Mutating a minibinder against the endonuclease YncB

Target, the thermonuclease-family enzyme YncB from Paracoccus laeviglucosivorans (possibly one domain of it): MTRSLASTFALFLFATCASAGAADIVGIATVIDGDTIEIHGERIRLAGIDAPEAAQLCQTTKGQPWRCGQQAALALAGHLSQRTVHCVPTGRDQYRRVLAYCRVKGDDIGLWMVSSGRAVGYYDRDKRYGEAERTAVRRKIGIWQGAFERPHLWRKARRDAVKSHKQAVTN

Starting binder, 76 residues: ETNLEYALKNPKKFKKVIKKFKQEFVNNAEDLLDDPKKAKKLKDLLKKGDIKGLRKFMKKYAKRFESAVDVAMRFQ

Backbone model:
Amino acid sequence: MTRSLASTFALFLFATCASAGAADIVGIATVIDGDTIEIHGERIRLAGIDAPEAAQLCQTTKGQPWRCGQQAALALAGHLSQRTVHCVPTGRDQYRRVLAYCRVKGDDIGLWMVSSGRAVGYYDRDKRYGEAERTAVRRKIGIWQGAFERPHLWRKARRDAVKSHKQAVTN
Amino acid sequence: ETNLEYALKNPKKFKKVIKKFKQEFVNNAEDLLDDPKKAKKLKDLLKKGDIKGLRKFMKKYAKRFESAVDVAMRFQ
């Protein structure tokens, strides 16, 4: 009877050792899209921002469509280039991506994306990007020059359209 | 072989990528190059449609264009 209690204790001690901290991720990034990069095979989501999706369009001041999602990704790729990127993890999302704040040449990449009107603030828990976004809005910079759907709403609209089509086909 | 190296070897493919993403390269020229003179030269080559000049320019500054051309080719 006394040996079973000792086994339970050993199991709990093992569980507590698994929380060794996430190390910073440093290296050359591959750009996946306007808010997602990959370093050393690790998929990294830029924390606190949301860039337009690759298929997403925005409007110019004159109401003409432009490929703002593709441009955000292309601009990020040009900004990072082959420069060393330094990411500080803050957690993981439901898709097993690392959530991180990343810097290039000492500058916050998320801040650059928001201040240049290429992304919006999104679950900005640490309140890093609000003033930069407000300034981009006031000055009509980038995506703020014309109409666009916030990326999370654009994603929701596409998910809802897919569900409606699938339901209509099965009916 | 990088997507830039592939595109530089294949003039028809390179021209197609440049045609599709011309405005995006124009808009991002300053970020790509960190130099106003180089950014202006890139913009001028793009506006002229000088494909031979663009291939030479991107080969000269390949490090700057590798990631951007990779993204452009994935969206093509």

The site centers on the target helix running from Gln70 to His79, flanked by a strand (Thr30 to Ile32) and a loop (Ser81 to Arg83). The binder meets it with helices 2 and 5. All structures and binding changes here are computed, and none is confirmed by measurement. Each step mutates the template, meaning the best design so far.

1. Arg64→Lys and Ser67→Leu, both in helix 5. Arg64 sits near the like-charged target Arg83, while Ser67 rests on target Ala77 and hydrogen-bonds to Gln82. The predicted effect is unfavorable for binding. Lys64 makes a backbone hydrogen bond with target Ser81, and Leu67 contacts Thr30, Val31, Ala77 and Ser81. Losing the Gln82 bond may outweigh the added packing.

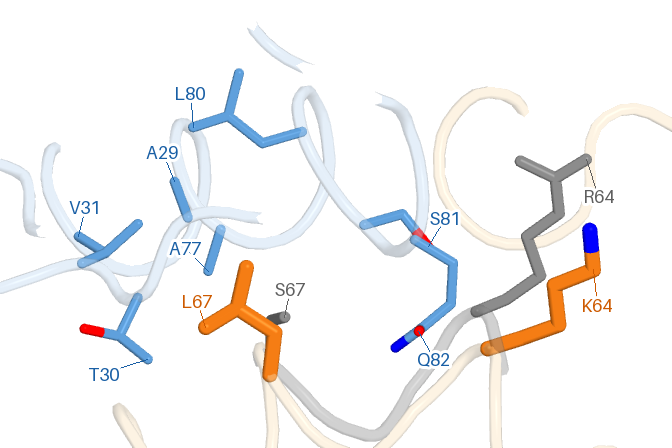
Ser67→Leu and Arg64→Lys near target Val31, Ala77, Ser81 and Gln82, with old side chains gray, new ones orange and target residues blue. Throughout, dashed lines are the polar contacts of just the one model drawn; the text counts only contacts that most of the models share.

2. Glu24→Gln in helix 2 and Ala68→Trp in helix 5. Glu24 forms a salt bridge with target Arg67 and lies against Gln71 and Leu74; Ala68 grazes Leu74, Ala77 and Gly78. With both in place, predicted binding stays about level. Trp68 packs against target Leu74 and bonds to its backbone, but the salt bridge goes, as does binder Lys20's bond to Arg67. Gain and loss may cancel.

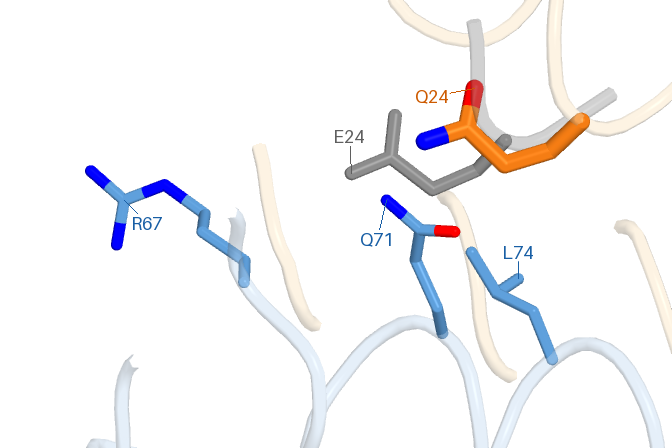
Glu24→Gln with target Arg67, Gln71 and Leu74.

3. Leu32→Ile in helix 2, where the leucine covers target Gly78. Computed binding goes up, and this becomes the template. Ile32 covers the same glycine, so the contacts don't explain the gain. Its branched shape may fit better where the target has no side chain.

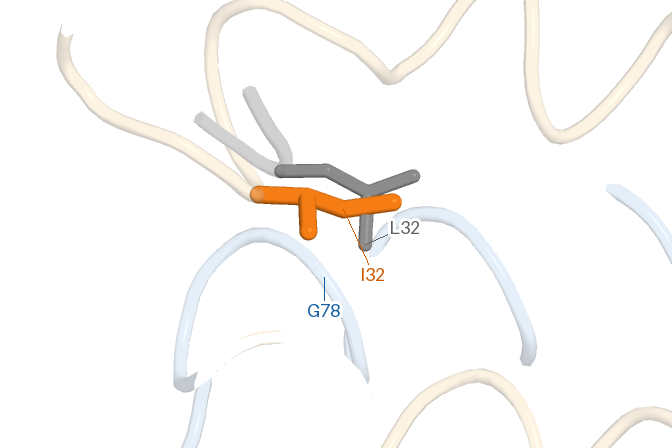
Leu32→Ile with target Gly78.

4. Asp31→Tyr in helix 2. The aspartate only brushes target Gly78, His79, Arg83 and Trp112. The binder is expected to bind more loosely. Tyr31 lies against His79 and Trp112 and makes a backbone hydrogen bond with Arg83, yet this doesn't help. The ring may be too bulky here.

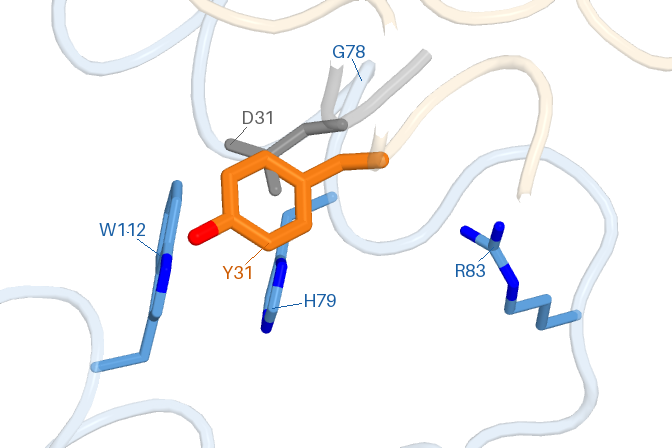
Asp31→Tyr with target Gly78, His79, Arg83 and Trp112.

5. Ser67→Phe and Asp70→Tyr in helix 5. Ser67 contacts target Ala77 and Ser81 and bonds to Gln82; Asp70 skims Thr30. The predicted effect is strongly unfavorable, and no reliable binding arrangement emerges. Two added rings may crowd the interface, although neither is tested alone.

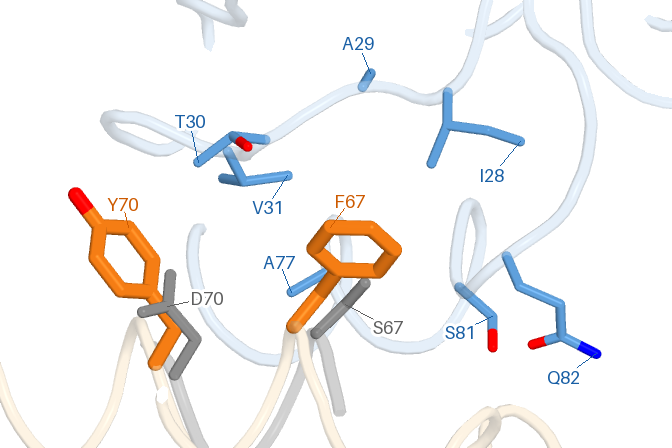
Ser67→Phe and Asp70→Tyr near target Thr30, Ala77, Ser81 and Gln82.

6. Asp31→Ser, again replacing light contacts with target Gly78, His79, Arg83 and Trp112. Modelled binding stays about level, and the template is unchanged. Ser31 makes a backbone hydrogen bond with Arg83. The negative charge seems dispensable when the side chain stays small.

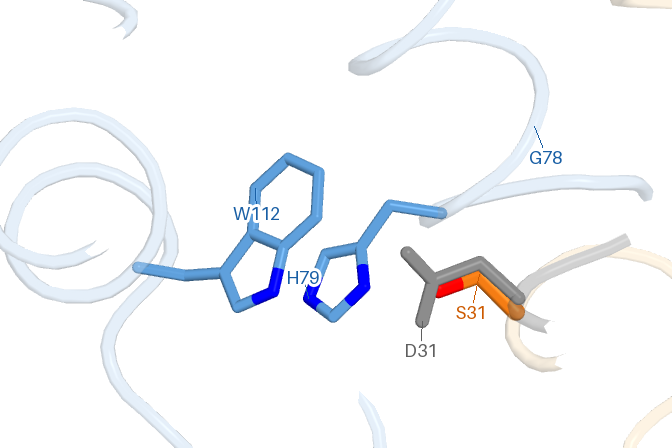
Asp31→Ser with target Gly78, His79 and Trp112.

7. Glu24→Leu and Arg74→Gln. In this template Glu24 lies against target Gln71 and Leu74, while Arg74, in helix 5, hydrogen-bonds to the backbone of target Val31 and Ile32. Computed binding drops sharply, and the binder cannot be placed with confidence. The shorter glutamine may fail to reach that strand, but Leu24 could also be responsible.

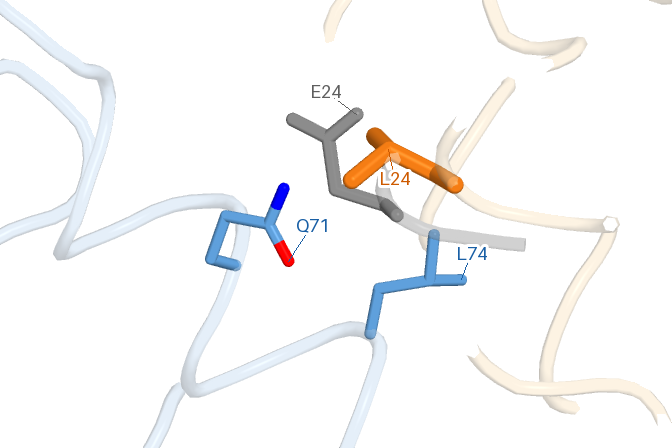
Glu24→Leu with target Gln71 and Leu74.

8. Phe75→Asn in helix 5. The ring sits on target Ala54, Gln70 and Ala73. The binder is predicted to bind more loosely. Asn75 hardly reaches Ala54, and amid other rearrangements binder Ser67 loses its Ala77 and Gln82 contacts. A small polar group probably covers this alanine-lined patch poorly.

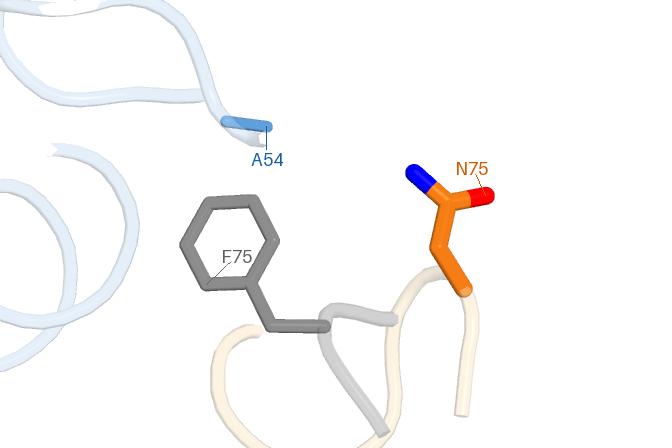
Phe75→Asn with target Ala54, the old binder overlaid on the new pose.

9. Glu66→Ala and Ala68→Ile in helix 5. Glu66 scarcely touches target Gln82, and Ala68 only grazes Leu74, Ala77 and Gly78. The predicted effect is strongly favorable, and both mutations join Ile32 in the template. Ala66 settles against Gln82, and Ile68 packs on all three residues the alanine grazed. Filling that nonpolar gap is a plausible reason, though this step cannot divide the credit.

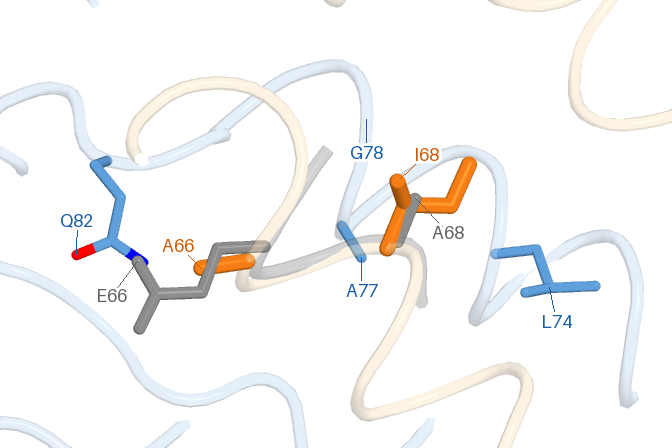
Ala68→Ile and Glu66→Ala with target Leu74, Ala77, Gly78 and Gln82.

10. Asp31→Ser and Ile68→Gln. Asp31 now rests on target His79 and makes a backbone hydrogen bond with Arg83; Ile68 covers Leu74, Ala77 and Gly78. With both in place, predicted binding falls steeply. Ser31 keeps the Arg83 bond, but Gln68 makes only faint contact with the patch. Since Ser31 alone is neutral on the earlier template, losing the nonpolar isoleucine is the likelier cause.

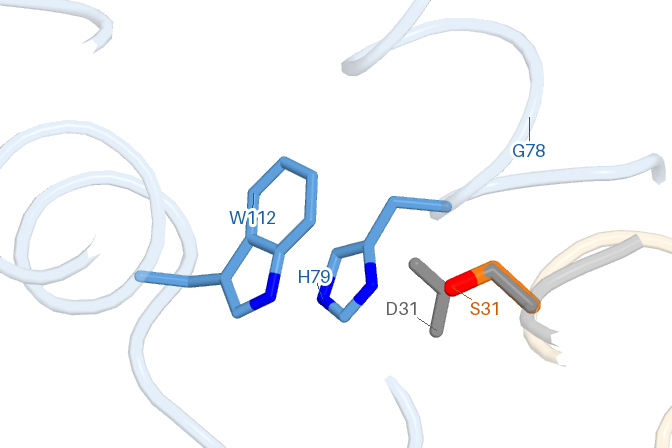
Asp31→Ser with target Gly78, His79 and Trp112.

11. Ile32→Val, at the position covering target Gly78. Computed binding is about flat, so Ile32 stays. Val32 still covers the glycine, although binder Ala66 and Ser67 lose some contacts. Valine and isoleucine both branch next to the backbone, a shape that may suit this spot better than leucine's.

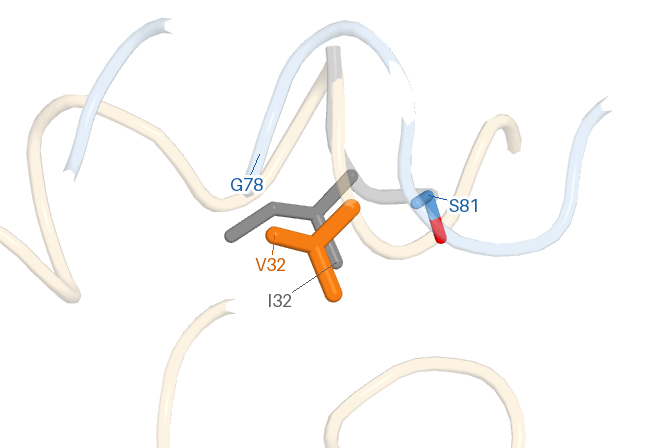
Ile32→Val with target Gly78 and Ser81.

12. Glu24→Lys and Asp31→Trp. Glu24 hydrogen-bonds to target Gln71 and packs against it and Leu74; Asp31 contacts His79 and Arg83. The binder is expected to bind far more loosely. It shifts position, with Trp31 lodging among target Trp66, Gln71, Arg118 and Gly142, Lys24 making only light contact, and binder Ile32 leaving Gly78. The ring's bulk, the charge reversal or both may displace helix 2.

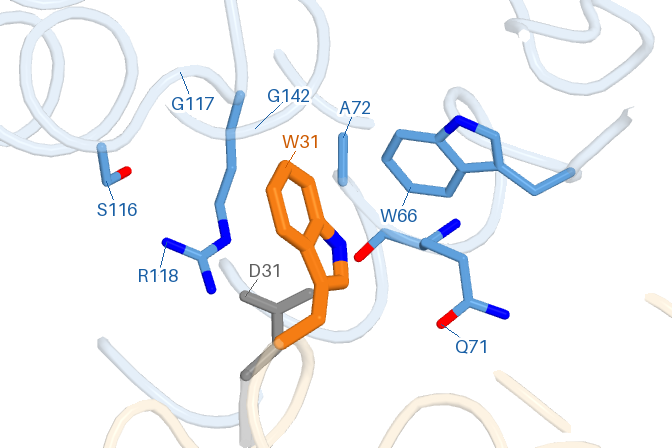
Asp31→Trp with target Trp66, Gln71, Arg118 and Gly142, the old binder overlaid on the new pose.

13. Glu24→Gln and Arg64→Phe. Glu24 contacts target Gln71 and Leu74; Arg64 makes a backbone hydrogen bond with Ser81 and sits near Arg83. The predicted effect is strongly unfavorable. Gln24 keeps the glutamate's contacts, whereas Phe64 leans on Gln82 without the Ser81 bond, and binder Asn28, Ala66 and Ser67 lose packing. That casts suspicion on a ring beside this polar loop, without isolating it.

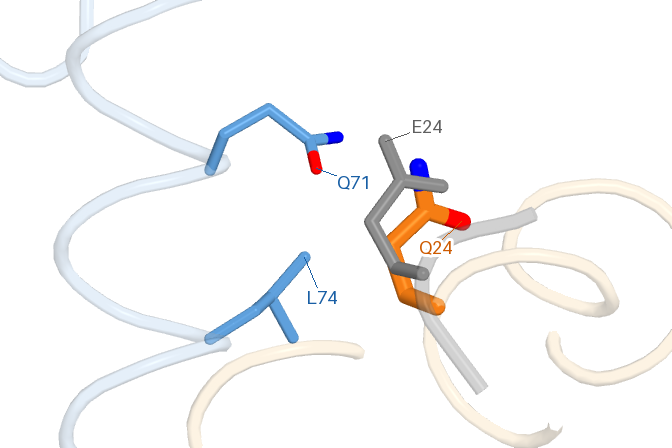
Glu24→Gln with target Gln71 and Leu74.

14. Phe75→Arg. In this template the ring covers target Ala54, Gln70, Ala73 and Leu74. With arginine in place, modelled binding falls a long way. Arg75 finds no lasting partner, and binder Asn28, Ala66 and Ser67 again lose packing. A flexible, charged side chain presumably suits this largely nonpolar surface badly.

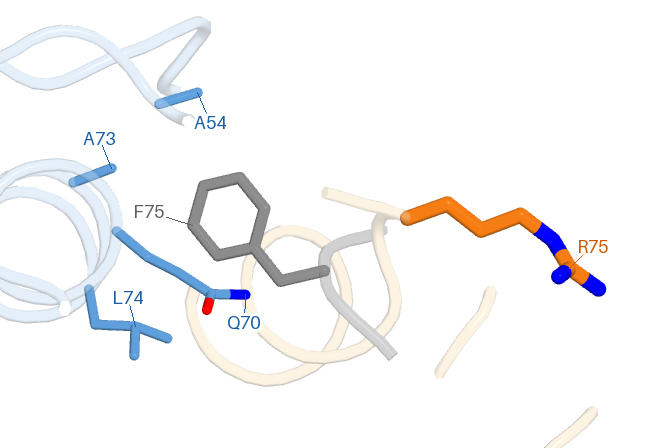
Phe75→Arg with target Ala54, Gln70, Ala73 and Leu74.

15. Ala72→Glu and Phe75→Leu in helix 5. Ala72 brushes target Leu74, and Phe75 covers Ala54, Gln70, Ala73 and Leu74. Computed binding is far below the template's. Glu72 hydrogen-bonds to target Gln70, Leu75 reaches only Ala54 and Gln70, and binder Phe21, Glu24 and Asn28 lose packing despite new polar bonds elsewhere. Leucine may be too small to replace the ring, though the added charge could also hurt.

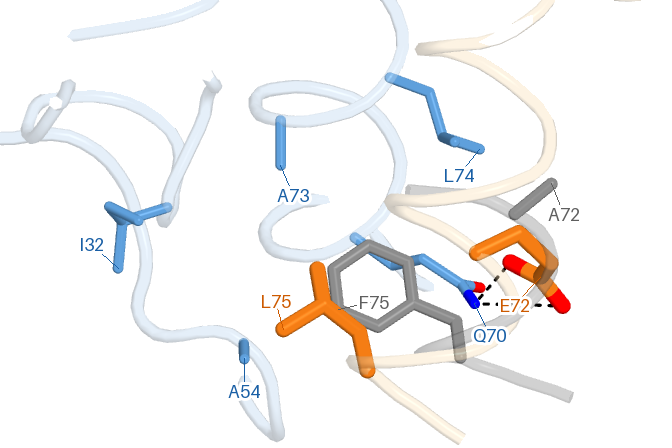
Phe75→Leu and Ala72→Glu with target Ala54, Gln70, Ala73 and Leu74.

16. Lys63→Tyr in helix 5, where the lysine lies against target Gln82. The binder is predicted to bind more loosely. Tyr63 touches the same glutamine, and binder Ile32 gains a backbone hydrogen bond with Arg83, so the contacts leave the drop unexplained.

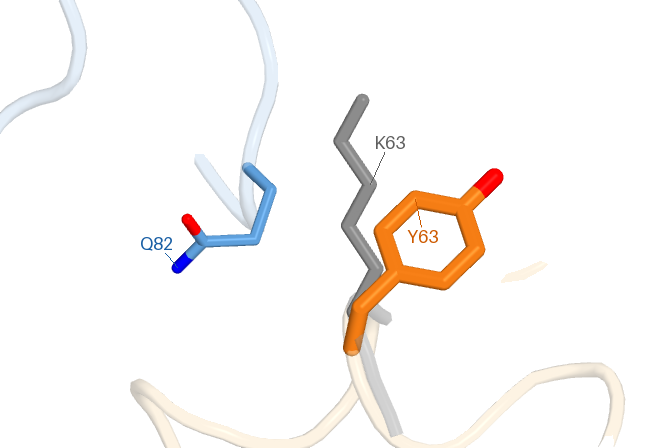
Lys63→Tyr with target Gln82.

The best design is the template from step 9, carrying Leu32→Ile, Glu66→Ala and Ala68→Ile. Its interface is modelled with confidence, and it is predicted to bind far better than the starting binder.

Final binder: ETNLEYALKNPKKFKKVIKKFKQEFVNNAEDILDDPKKAKKLKDLLKKGDIKGLRKFMKKYAKRFASIVDVAMRFQ

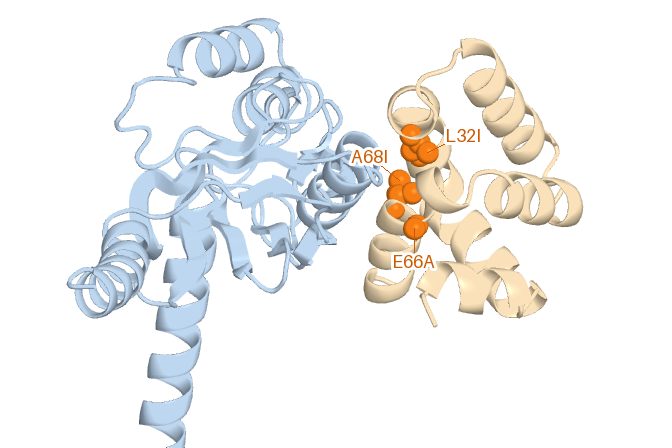
The whole final complex, with the target pale blue, the binder pale orange and side chains that differ from the start as orange spheres.

The predictions favor close nonpolar cover of the target helix. On the binder, that means isoleucine or valine at 32 over target Gly78, isoleucine at 68 over Leu74, Ala77 and Gly78, and phenylalanine at 75 over Ala54, Gln70, Ala73 and Leu74. Binder Phe21, Asn28 and Val71 also line this helix but are never varied.

Around that core, the favored binder keeps Glu24 at target Gln71, Arg74 at the strand backbone, and Lys63, Arg64, Ala66 and Ser67 along the Ser81 to Arg83 loop, with a small residue such as aspartate or serine at 31. The predictions argue against asparagine or arginine at 75 and tyrosine at 31 or 63. On the weaker evidence of paired mutations, they also disfavor glutamine at 68 and large hydrophobic side chains at 64, 67 or 70.